Client: The target is restriction endonuclease subunit S from Bacteria, possibly one domain of it.
Target sequence: MSGLNFLNKLLDGVDVEWLSLGELGDFIRGNGLQKKDFVESGFPAIHYGQIYTRYGLSADKTFTYVLPELANKLRKAQKNDLLLATTSENDEDVVKPLAWLGDNVAISGDMMLFRHEQNVKYLAYFFQSEIFQTQKMKYITGAKVRRVSSGDLSKIKIPIPCSNNPEKSLAIQSEIVRILDKFTALTAELTAELNMRKKQYNYYRDQLLSFKEGEVEWKTLGEIGNFTYGYAAKAMDSGDARFVRITDINP
Starting binder sequence: MFNKRVNVTFIDKDGNTKEFTTTLIDLFFIILFKYGVEDLKVEGDYLYVYTKDGDVFIVDLEN

The two are predicted to dock like this:
């Protein structure tokens, strides 16, 4: 029994309707834009590759622009559209979401916008869930370049609270987003602190290992004795300290 | 981060305990829809999520 079945049982009894993406909105494919079309200023634009490499969960501004003449010919997303990168080299990344919170933006091929009446960050958060990913995996095609069609995406189900009362539903979705934003900020801070502690441990362990590998020089010179000992007492991870010890005859 | 699987201990208000593995984002959706959040606290490598009914989810972030 997978953990997903347990999670589904925990959701039982919540006033939530599971609706397909096809019931919630429409997919509209991007077109025409290539990275060579970017200019330093102009009409804001997003290339699908940037969804993987430059953007997080949401954005209201772009890093890149196109000439207005080109923008007139390109598909435009609007505030509250969900932007989806629809091609990738791996299963986890395909259909990576970007909640668009800005004004009109031009979008490239190999991506879609999903236009809907929900909270776009609520949708973006759910797209990252294992519940969503499990459904998505059934529809992935392609050997080297993974793709998911809009027709298949339209079948994926999303939990909508209080679906019969749109104003209340959006209020609940907004509250959920507010809480999820707090969770992600808190867990990001904790992860960063843990990584810093690991780096600090690795640094001290590496310094200790380097000191031990140079210890023969200490003993033969004599003049740097106790002072250097005190300084080298910090612990560090082994890292890449690849000094060959001249005393490695008997460990 | 959001797709990382974590070990979770659930303790209801009567002390009954259940352990399971899930992702952080799936867990957050479950807590929000089923229980409601009263408070969040961090202690050591653990995140504690207190529900409105007096339950607690203990999340091991080191995993």
């Amino acid at each position: 029994m997978s953990g997903l079945n347990f999670l589904n049982k925990l959701l039982d009894g919540v006033d939530v309707e599971w609706l397909s993406l096809g019931e919630l909105g429409d997919f509209i494919r991007g077109n025409g834009l290539q990275k060579k079309d970017f200019v330093e200023s102009g009409f804001p634009a997003i290339h699908y590759g940037q969804i993987y490499t430059r953007y997080g969960l949401s954005a209201d501004k772009t890093f890149t622009y196109v000439l207005p003449e080109l923008a007139n010919k390109l598909r435009k997303a609007q505030k509250n559209d969900l932007l989806l990168a629809t091609t990738s080299e791996n299963d986890e990344d395909v259909v990576k979401p970007l909640a668009w919170l800005g004004d009109n933006v031009a979008i490239s091929g190999d991506m879609m916008l999903f236009r809907h009446e929900q909270n776009v960050k609520y949708l973006a958060y759910f797209f990252q869930s294992e519940i969503f990913q499990t459904q998505k995996m059934k529809y992935i095609t392609g050997a080297k370049v993974r793709r998911v069609s809009s027709g298949d995406l339209s079948k994926i189900k999303i939990p909508i609270p209080c679906s019969n009362n749109p104003e209340k539903s959006l209020a609940i979705q907004s509250e959920i987003v507010r809480i999820l934003d707090k969770f992600t900020a808190l867990t990001a801070e904790l992860t960063a602190e843990l990584n810093m502690r690991k780096k600090q441990y690795n640094y001290y362990r590496d310094q200790l290992l380097s000191f031990k590998e140079g210890e023969v020089e200490w003993k033969t010179l004599g003049e740097i004795g106790n002072f250097t000992y005190g300084y080298a007492a910090k612990a560090m991870d082994s890292g890449d300290a690849r000094f060959v010890r001249i005393t490695d005859i008997n460990p | 981060m959001f797709n990382k699987r974590v070990n979770v201990t659930f303790i209801d208000k009567d002390g009954n305990t259940k352990e399971f593995t899930t992702t952080l984002i799936d867990l957050f959706f479950i807590i929000l829809f089923k229980y409601g959040v009263e408070d969040l606290k961090v202690e050591g490598d653990y995140l504690y999520v207190y529900t409105k009914d007096g339950d607690v989810f203990i999340v091991d972030l080191e995993n």
The structures and binding effects we discuss are all computed, and none should be taken as a laboratory result. Classify the candidate carrying p.Arg5Lys, in the binder's first strand, and p.Phe29Arg, in its helix, as affinity-enhancing, affinity-reducing or neutral toward the target.

Consultant: Affinity-reducing, by a wide margin, in the prediction. In the starting design, Arg5 forms a salt bridge with target Glu130, and Phe29 sits against target Tyr122, Tyr125 and Phe126. The model settles on no reliable placement for the new side chains. Lysine keeps the positive charge at 5, whereas arginine puts a charge into an aromatic pocket, which probably hurts, though the pair is not separated. The starting design remains the running best.

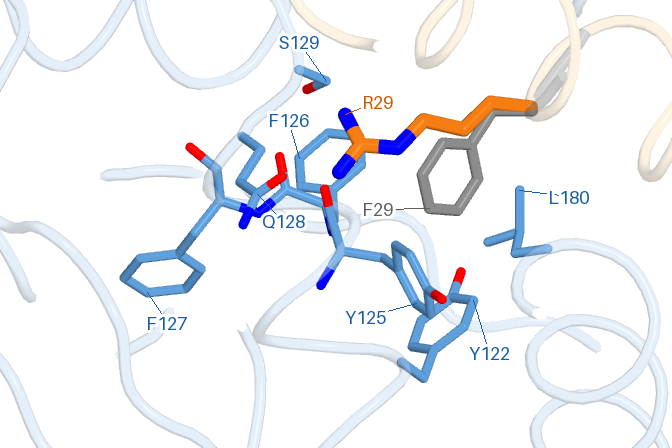
Close-up of p.Phe29Arg laid onto the earlier design's pose, old side chain gray and new one orange, with target Tyr122, Tyr125 and Phe126 among the residues in blue. Dashes in these pictures mark polar contacts in a single prediction; the text goes by what most predictions agree on, which may be fewer bonds.

Client: Should I expect p.Met1Lys, in the loop at the start of the chain, with p.Ile30Asp, in the helix, to boost binding?

Consultant: No, a decline is predicted. Met1 rests on target Thr187 beforehand, and Ile30 sits among target Leu7, Leu10 and Leu11. The variant's pose is too uncertain to show what replaces those contacts. A likely reason is that aspartate brings a negative charge to a cluster of leucines that offers it no partner. The substitutions are not carried forward.

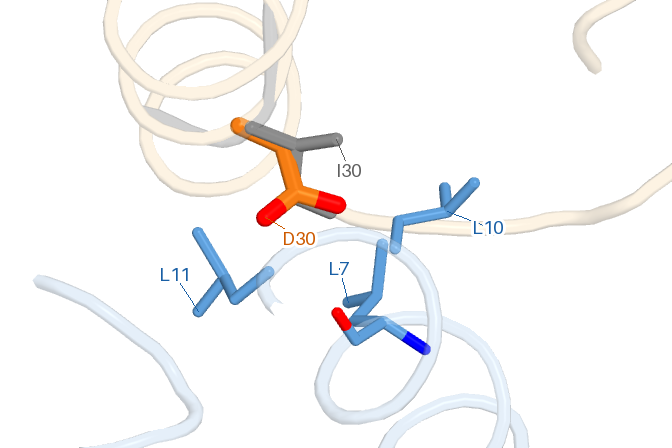
Close-up of p.Ile30Asp laid onto the earlier design's pose, with target Leu7, Leu10 and Leu11 drawn.

Client: How would p.Arg5Leu, in the first strand, and p.Leu24Phe, at the start of the helix, change the interaction with the target?

Consultant: Together they are predicted to weaken it. Arg5 pairs with target Glu130 in the running best, and Leu24 lies against target Thr187. The new arrangement is not modelled reliably, but leucine cannot form a salt bridge with Glu130 whatever the pose, which may account for part of the loss. The effect of the larger phenylalanine cannot be isolated here. The running best stays as it is.

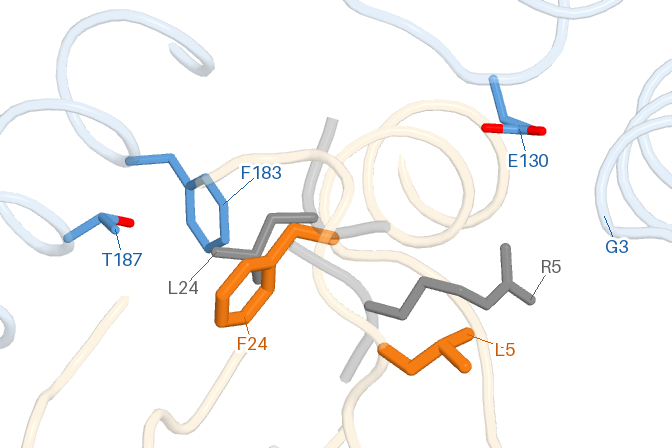
Close-up of p.Arg5Leu and p.Leu24Phe, with target Glu130, Phe183 and Thr187 among the residues drawn.

Client: If you tried p.Phe29Gln, in the helix, with p.Leu40Lys, in the third strand, what outcome for binding would you anticipate?

Consultant: A large decline, according to the prediction. Phe29 contacts target Tyr122, Tyr125 and Phe126, while Leu40 covers target Phe183 and Leu186. Both replacements are polar, and lysine is also charged, so each probably suits its greasy surroundings poorly. The variant has no dependable pose, so the two contributions cannot be told apart. Neither substitution is kept.

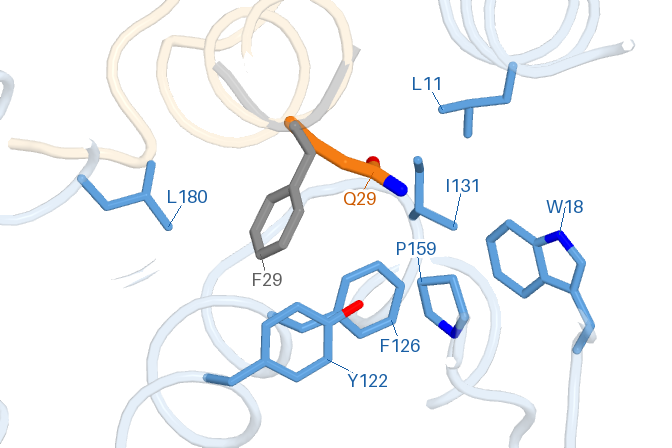
Close-up of p.Phe29Gln laid onto the earlier design's pose, with target Tyr122, Phe126 and Leu180 among the residues drawn.

Client: Classify p.Phe29Leu with p.Phe33Met, both in the helix, as affinity-enhancing, affinity-reducing or neutral.

Consultant: Affinity-enhancing, as predicted. Leu29 keeps only target Phe126 from the old aromatic group. Met33 holds on to target Leu11, Val16, Tyr122 and Pro159 but gives up Val14, Pro161 and Ile176. The binder also shifts, bringing Phe2 against target Leu180 and Phe10 against target Phe6. Both new side chains stay hydrophobic while being less bulky, which may allow that resettling. The pair is carried forward together as the running best, with no way to divide the credit.

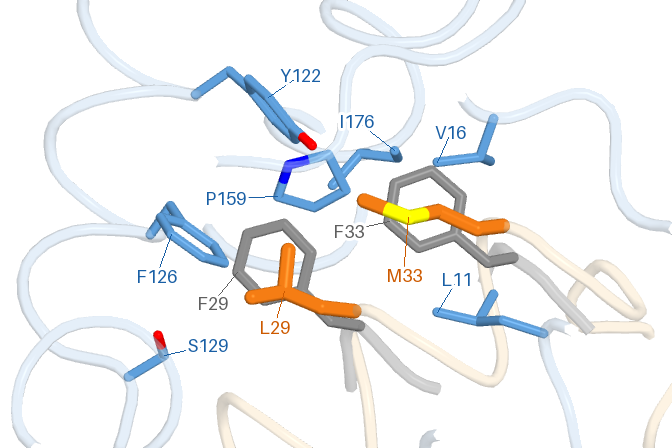
Close-up of p.Phe29Leu and p.Phe33Met, with target Leu11, Tyr122, Phe126 and Pro159 among the residues drawn.

Client: Should I expect p.Asp26Glu and p.Met33Ile, again both in the helix, to boost binding?

Consultant: No, expect a steep predicted decline. Asp26 hydrogen-bonds to the backbone of target Glu130 and Ile131, even though its charge lies near that of Glu130. Met33 fills the space by target Leu11, Val16, Tyr122 and Pro159. With no trustworthy pose for the variant, the fate of these contacts is unknown. Glutamate keeps the charge but is longer, so a disturbed fit is one possible reason. Asp26 and Met33 stay in the running best.

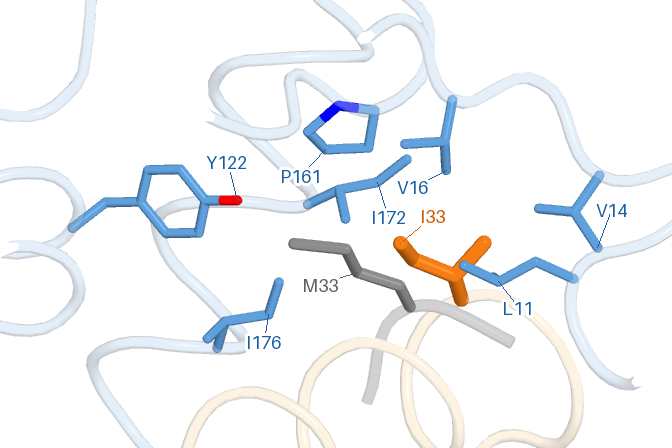
Close-up of p.Met33Ile, with target Leu11, Val16, Tyr122 and Ile176 among the residues drawn.

Client: How would p.Met1Leu, in the opening loop, and p.Ile30Met, in the helix, change the interaction with the target?

Consultant: They are predicted to weaken it. Leu1 still rests on target Thr187, as Met1 does. Met30 retains target Leu7 and Leu11 but loses Leu10. Elsewhere, Phe20 loses target Leu7 and Phe28 loses target Leu180. Methionine is as greasy as isoleucine but shaped differently, so poorer packing is plausible, though not proven by a paired change. The running best is unchanged.

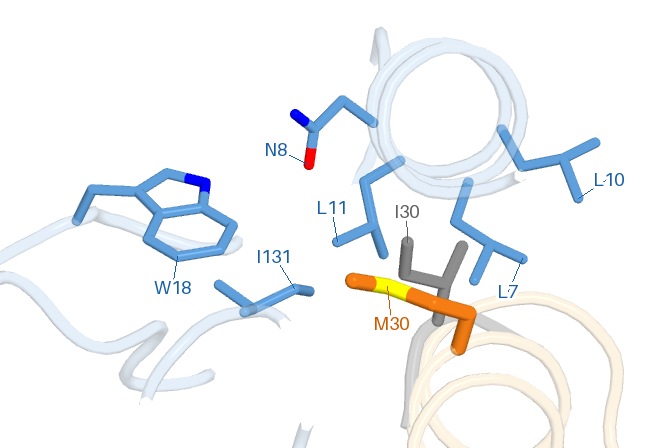
Close-up of p.Ile30Met, with target Leu7, Leu10 and Leu11 among the residues drawn.

Client: If you tried p.Ile25Leu, in the helix, with p.Leu40Tyr, in the third strand, what outcome for binding would you anticipate?

Consultant: An improvement, in the prediction. Leu25 keeps target Tyr125 and Ser129 and exchanges Leu180 for Gln128. Leu40 has no lasting target contact in the running best, whereas Tyr40 reaches target Phe183, Leu186, Val244 and Ile246. The pose also moves, and binder Asp45 gains a salt bridge with target Arg197. Tyrosine's larger aromatic surface probably helps cover that greasy patch, but the two substitutions are untested apart. Both join the running best.

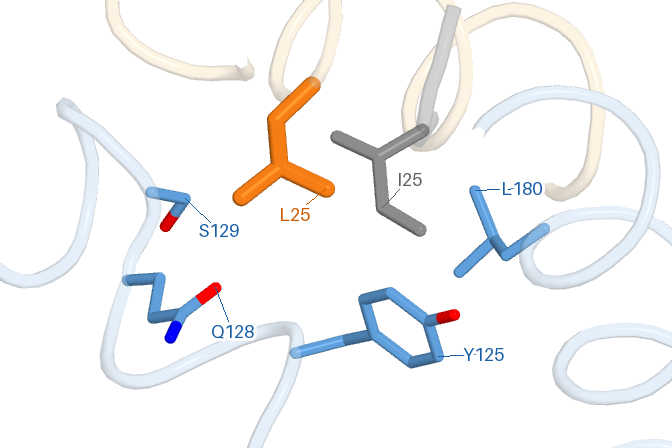
Close-up of p.Ile25Leu, with target Tyr125, Gln128, Ser129 and Leu180 drawn.

Client: Classify p.Glu43Trp, in the third strand, with p.Glu62Leu, in the loop near the chain's end, as affinity-enhancing, affinity-reducing or neutral.

Consultant: Affinity-reducing, by prediction. Glu43 lies against target Ala241, but the tryptophan has only a faint contact there. Leu62 does better locally, settling on target Leu194, where Glu62 has only weak contacts with Leu194 and Lys198. The bulk of tryptophan may fit badly beside Ala241, but the contacts do not settle the matter. Both glutamates remain in the running best.

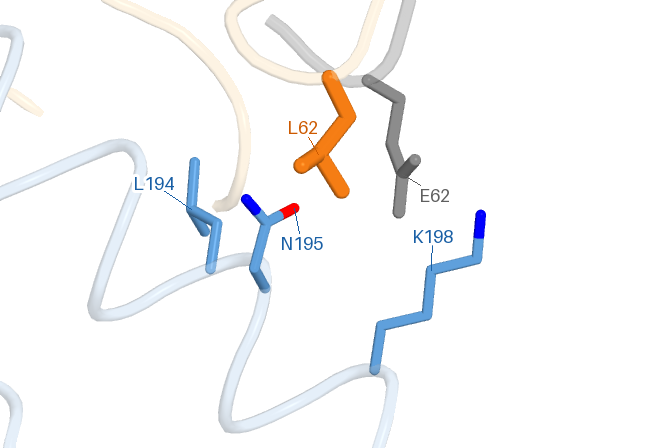
Close-up of p.Glu62Leu, with target Leu194, Asn195 and Lys198 drawn.

Client: Should I expect p.Leu24Met, in the helix, and p.Asp45Asn, in the loop after the third strand, to boost binding?

Consultant: No, essentially no change is predicted. Met24 touches target Thr187 only lightly, where Leu24 has a fuller contact. Asn45 loses the salt bridge with target Arg197, as expected when the negative charge goes, and its contact with Leu194 fades. Phe2 meanwhile moves from target Thr184 to Phe183. The salt bridge therefore seems to contribute little overall, unless the partner substitution masks its loss. The running best keeps Leu24 and Asp45.

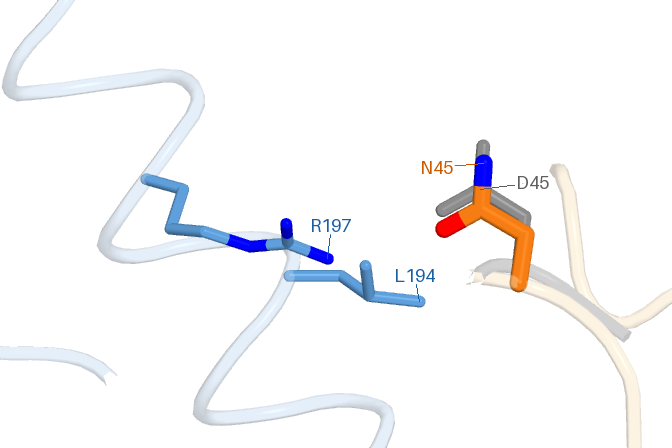
Close-up of p.Asp45Asn, with target Leu194 and Arg197 drawn.

Client: How would p.Ile30Val, in the helix, and p.Leu47Phe, in the fourth strand, change the interaction with the target?

Consultant: They are predicted to strengthen it. Ile30 has no steady target contact in the running best, while Val30 sits among target Leu7, Leu10 and Leu11. Phe47 covers target Phe183, Leu186 and Thr187, where Leu47 only grazes Leu186. The pose shifts as well, bringing Val49 onto Phe183 and moving Leu24 off Thr187. The broader aromatic side chain at 47 probably buries more greasy surface, but the gain belongs to the pair. Both are carried forward.

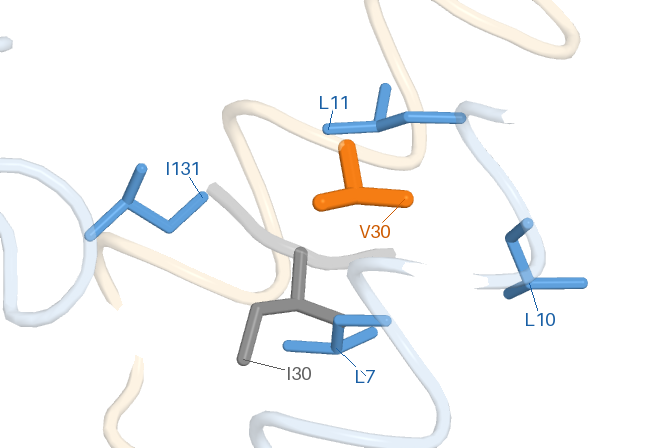
Close-up of p.Ile30Val, with target Leu7, Leu10, Leu11 and Ile131 drawn.

Client: If you tried p.Leu25Pro and p.Lys34Arg, at opposite ends of the helix, what outcome for binding would you anticipate?

Consultant: A large decline is the prediction. Arg34 preserves everything Lys34 does: a hydrogen bond to the backbone of target Leu10, and packing against Leu10 and Val14. Pro25 keeps target Ser129 but loses Tyr125 and Gln128. Proline commonly disrupts helices, so it is the likelier culprit, although the pair is never split. The running best retains Leu25 and Lys34.

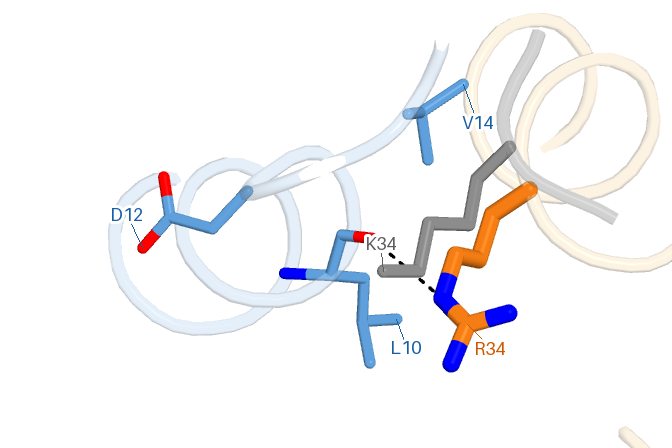
Close-up of p.Lys34Arg, with target Leu10, Asp12 and Val14 drawn.

Client: Classify p.Leu27Pro, in the helix, with p.Tyr40Phe, in the third strand, as affinity-enhancing, affinity-reducing or neutral.

Consultant: Strongly affinity-reducing, in the prediction. Pro27 actually sits more closely on target Leu7 than Leu27 does, so that local contact does not explain the loss. Phe40 keeps target Leu186 but drops Lys182 and Phe183, and Leu25 comes away from Tyr125. Proline's poor fit within a helix is a reasonable suspect, with the change at 40 possibly adding to it. Neither substitution enters the running best.

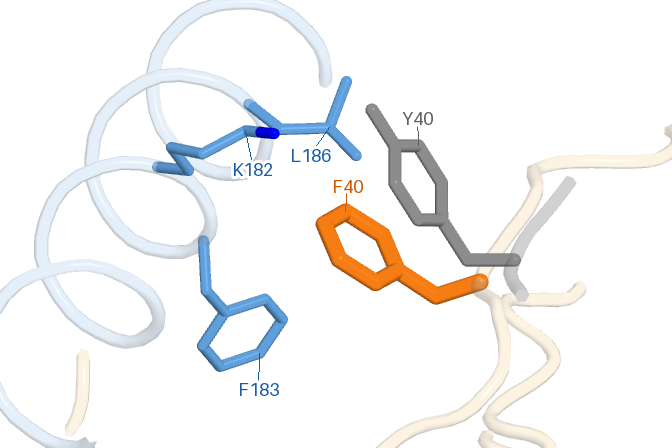
Close-up of p.Tyr40Phe, with target Lys182, Phe183 and Leu186 drawn.

Client: Should I expect p.Leu29Ile, in the helix, and p.Val37Phe, in the loop after it, to boost binding?

Consultant: No, expect a predicted decline. Leu29 packs against target Phe126 and Leu180, but Ile29 has only faint contacts with Phe126 and Ser129. Phe37 stays on target Phe183, just as Val37 does. Isoleucine is equally hydrophobic, so its different shape may be what costs contact, though the larger side chain at 37 could also matter. Leu29 and Val37 remain.

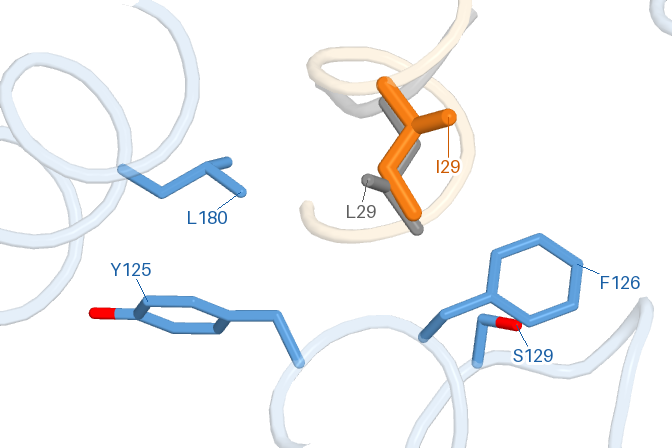
Close-up of p.Leu29Ile, with target Tyr125, Phe126, Ser129 and Leu180 drawn.

Client: How would p.Leu24Tyr and p.Leu27Phe, both in the helix, change the interaction with the target?

Consultant: They are predicted to weaken it greatly. Tyr24 gains target Phe183, where Leu24 only brushes Thr187. Phe27 loses the slight contact Leu27 has with target Leu7, and Phe20 and Thr22 leave Leu7 too. The whole pose shifts, so two bulky aromatics may be too much for this stretch of helix. The running best is unchanged.

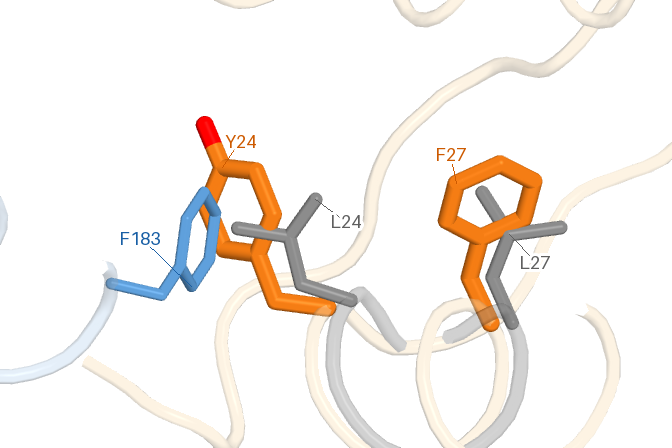
Close-up of p.Leu24Tyr and p.Leu27Phe, with the old binder laid onto the new pose and target Phe183 drawn.

Client: If you tried p.Thr23Val, at the end of the second strand, with p.Leu32Ile, in the helix, what outcome for binding would you anticipate?

Consultant: An improvement, as predicted. Val23 rests firmly against target Glu130, which Thr23 barely meets. Ile32 keeps target Ile176, Ile179 and Leu180 and adds Phe183, while neighboring Met33 gains Ile176. Phe20 does lose target Leu7. A hydrophobic side chain suits the greasy surface around 32, which may explain part of the gain, but the pair shares the credit. Both substitutions enter the running best.

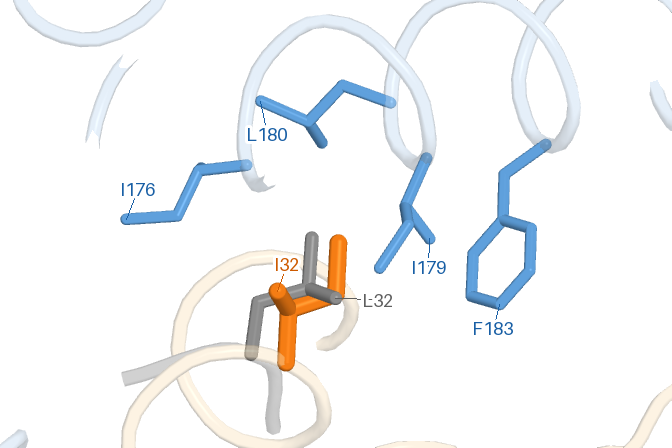
Close-up of p.Leu32Ile, with target Ile176, Ile179, Leu180 and Phe183 drawn.

Client: Classify p.Phe2Lys, in the opening loop, with p.Leu29Val, in the helix, as affinity-enhancing, affinity-reducing or neutral.

Consultant: Affinity-reducing, according to the prediction. Phe2 lies against target Tyr125, Gln128 and Thr184, and Lys2 gives all that up for a marginal contact with target Glu92. Val29 does pack on target Phe126. Arg5 also loses its salt bridge with Glu130. Replacing a large aromatic with a charged chain probably sacrifices hydrophobic contact, although valine's share is unknown. Phe2 and Leu29 stay in the running best.

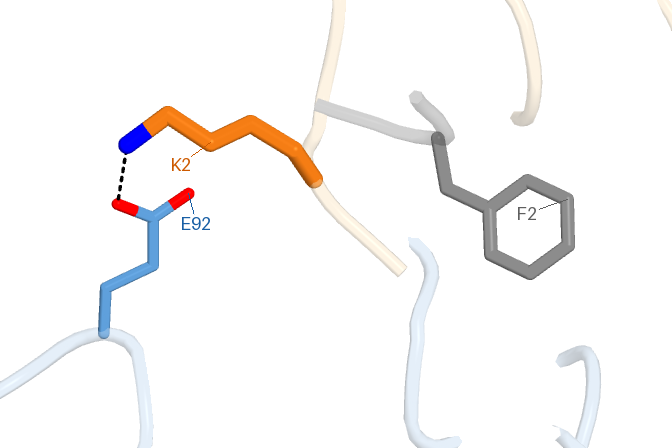
Close-up of p.Phe2Lys, with the old binder laid onto the new pose and target Glu92 drawn.

Client: Should I expect p.Met1Arg, in the opening loop, and p.Leu24Gln, in the helix, to boost binding?

Consultant: No, the prediction is for about the same binding. Arg1 trades target Ala188 for a salt bridge with target Asp93, and Gln24 forms a hydrogen bond to target Thr187. Against that, Arg5 loses its salt bridge with Glu130. The new polar contacts may simply offset the lost ones. The pair is not carried forward.

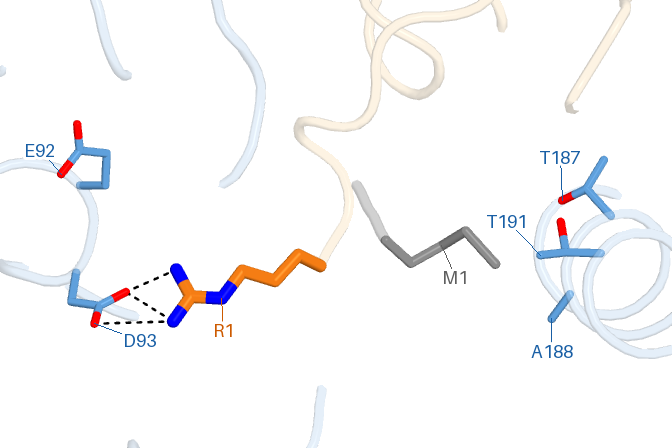
Close-up of p.Met1Arg, with target Asp93, Thr187 and Ala188 among the residues drawn.

Client: Which design is the overall best, and what does it contain?

Consultant: It is the running best built from p.Thr23Val, p.Ile25Leu, p.Phe29Leu, p.Ile30Val, p.Leu32Ile, p.Phe33Met, p.Leu40Tyr and p.Leu47Phe. It is predicted to bind far better than the starting design.
Final binder sequence: MFNKRVNVTFIDKDGNTKEFTTVLLDLFLVIIMKYGVEDYKVEGDYFYVYTKDGDVFIVDLEN

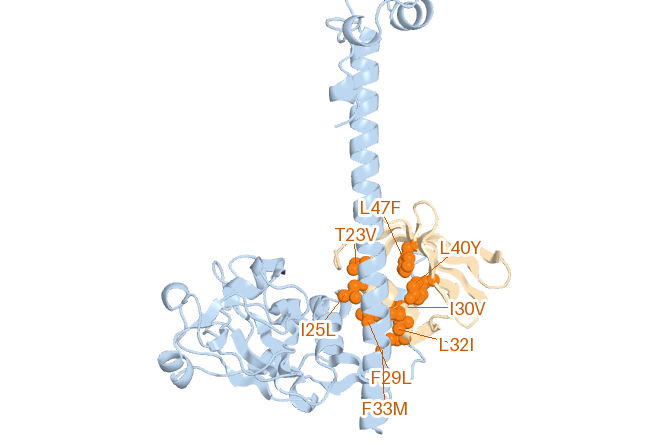
The whole final complex, with the target pale blue, the binder pale orange and the side chains that differ from the start shown as orange spheres.

Client: What does this target want from a binder?

Consultant: The predictions favor a greasy helix face with well-fitted, uncharged side chains. Leucine at 25 and 29, valine at 30, isoleucine at 32 and methionine at 33 make up the best version. At 29, arginine and glutamine both appear in heavily losing pairs, and isoleucine and valine in milder losses, so shape seems to matter as well as greasiness. At 30, aspartate and methionine also accompany declines.

Beside the helix, Tyr40 and Phe47 cover target Phe183 and Leu186, which favors large aromatics there. Phe2 is worth keeping, since its one replacement, lysine, loses its packing. Asp26 should stay too: it hydrogen-bonds to the target's backbone at Glu130 and Ile131, and its only tested replacement comes with a large predicted loss.

Client: Which positions are less certain, and what should I avoid?

Consultant: Arg5 is a sensible partner for target Glu130, but its salt bridge disappears in one candidate with little predicted cost. The one between Asp45 and target Arg197 also looks dispensable. Position 24 seems to tolerate methionine or glutamine, while phenylalanine and tyrosine appear only in losing pairs. The predictions advise against prolines within the helix and charges facing the target's greasy patches. Because every candidate changes two residues at once, these remain leanings for single positions, not settled rules.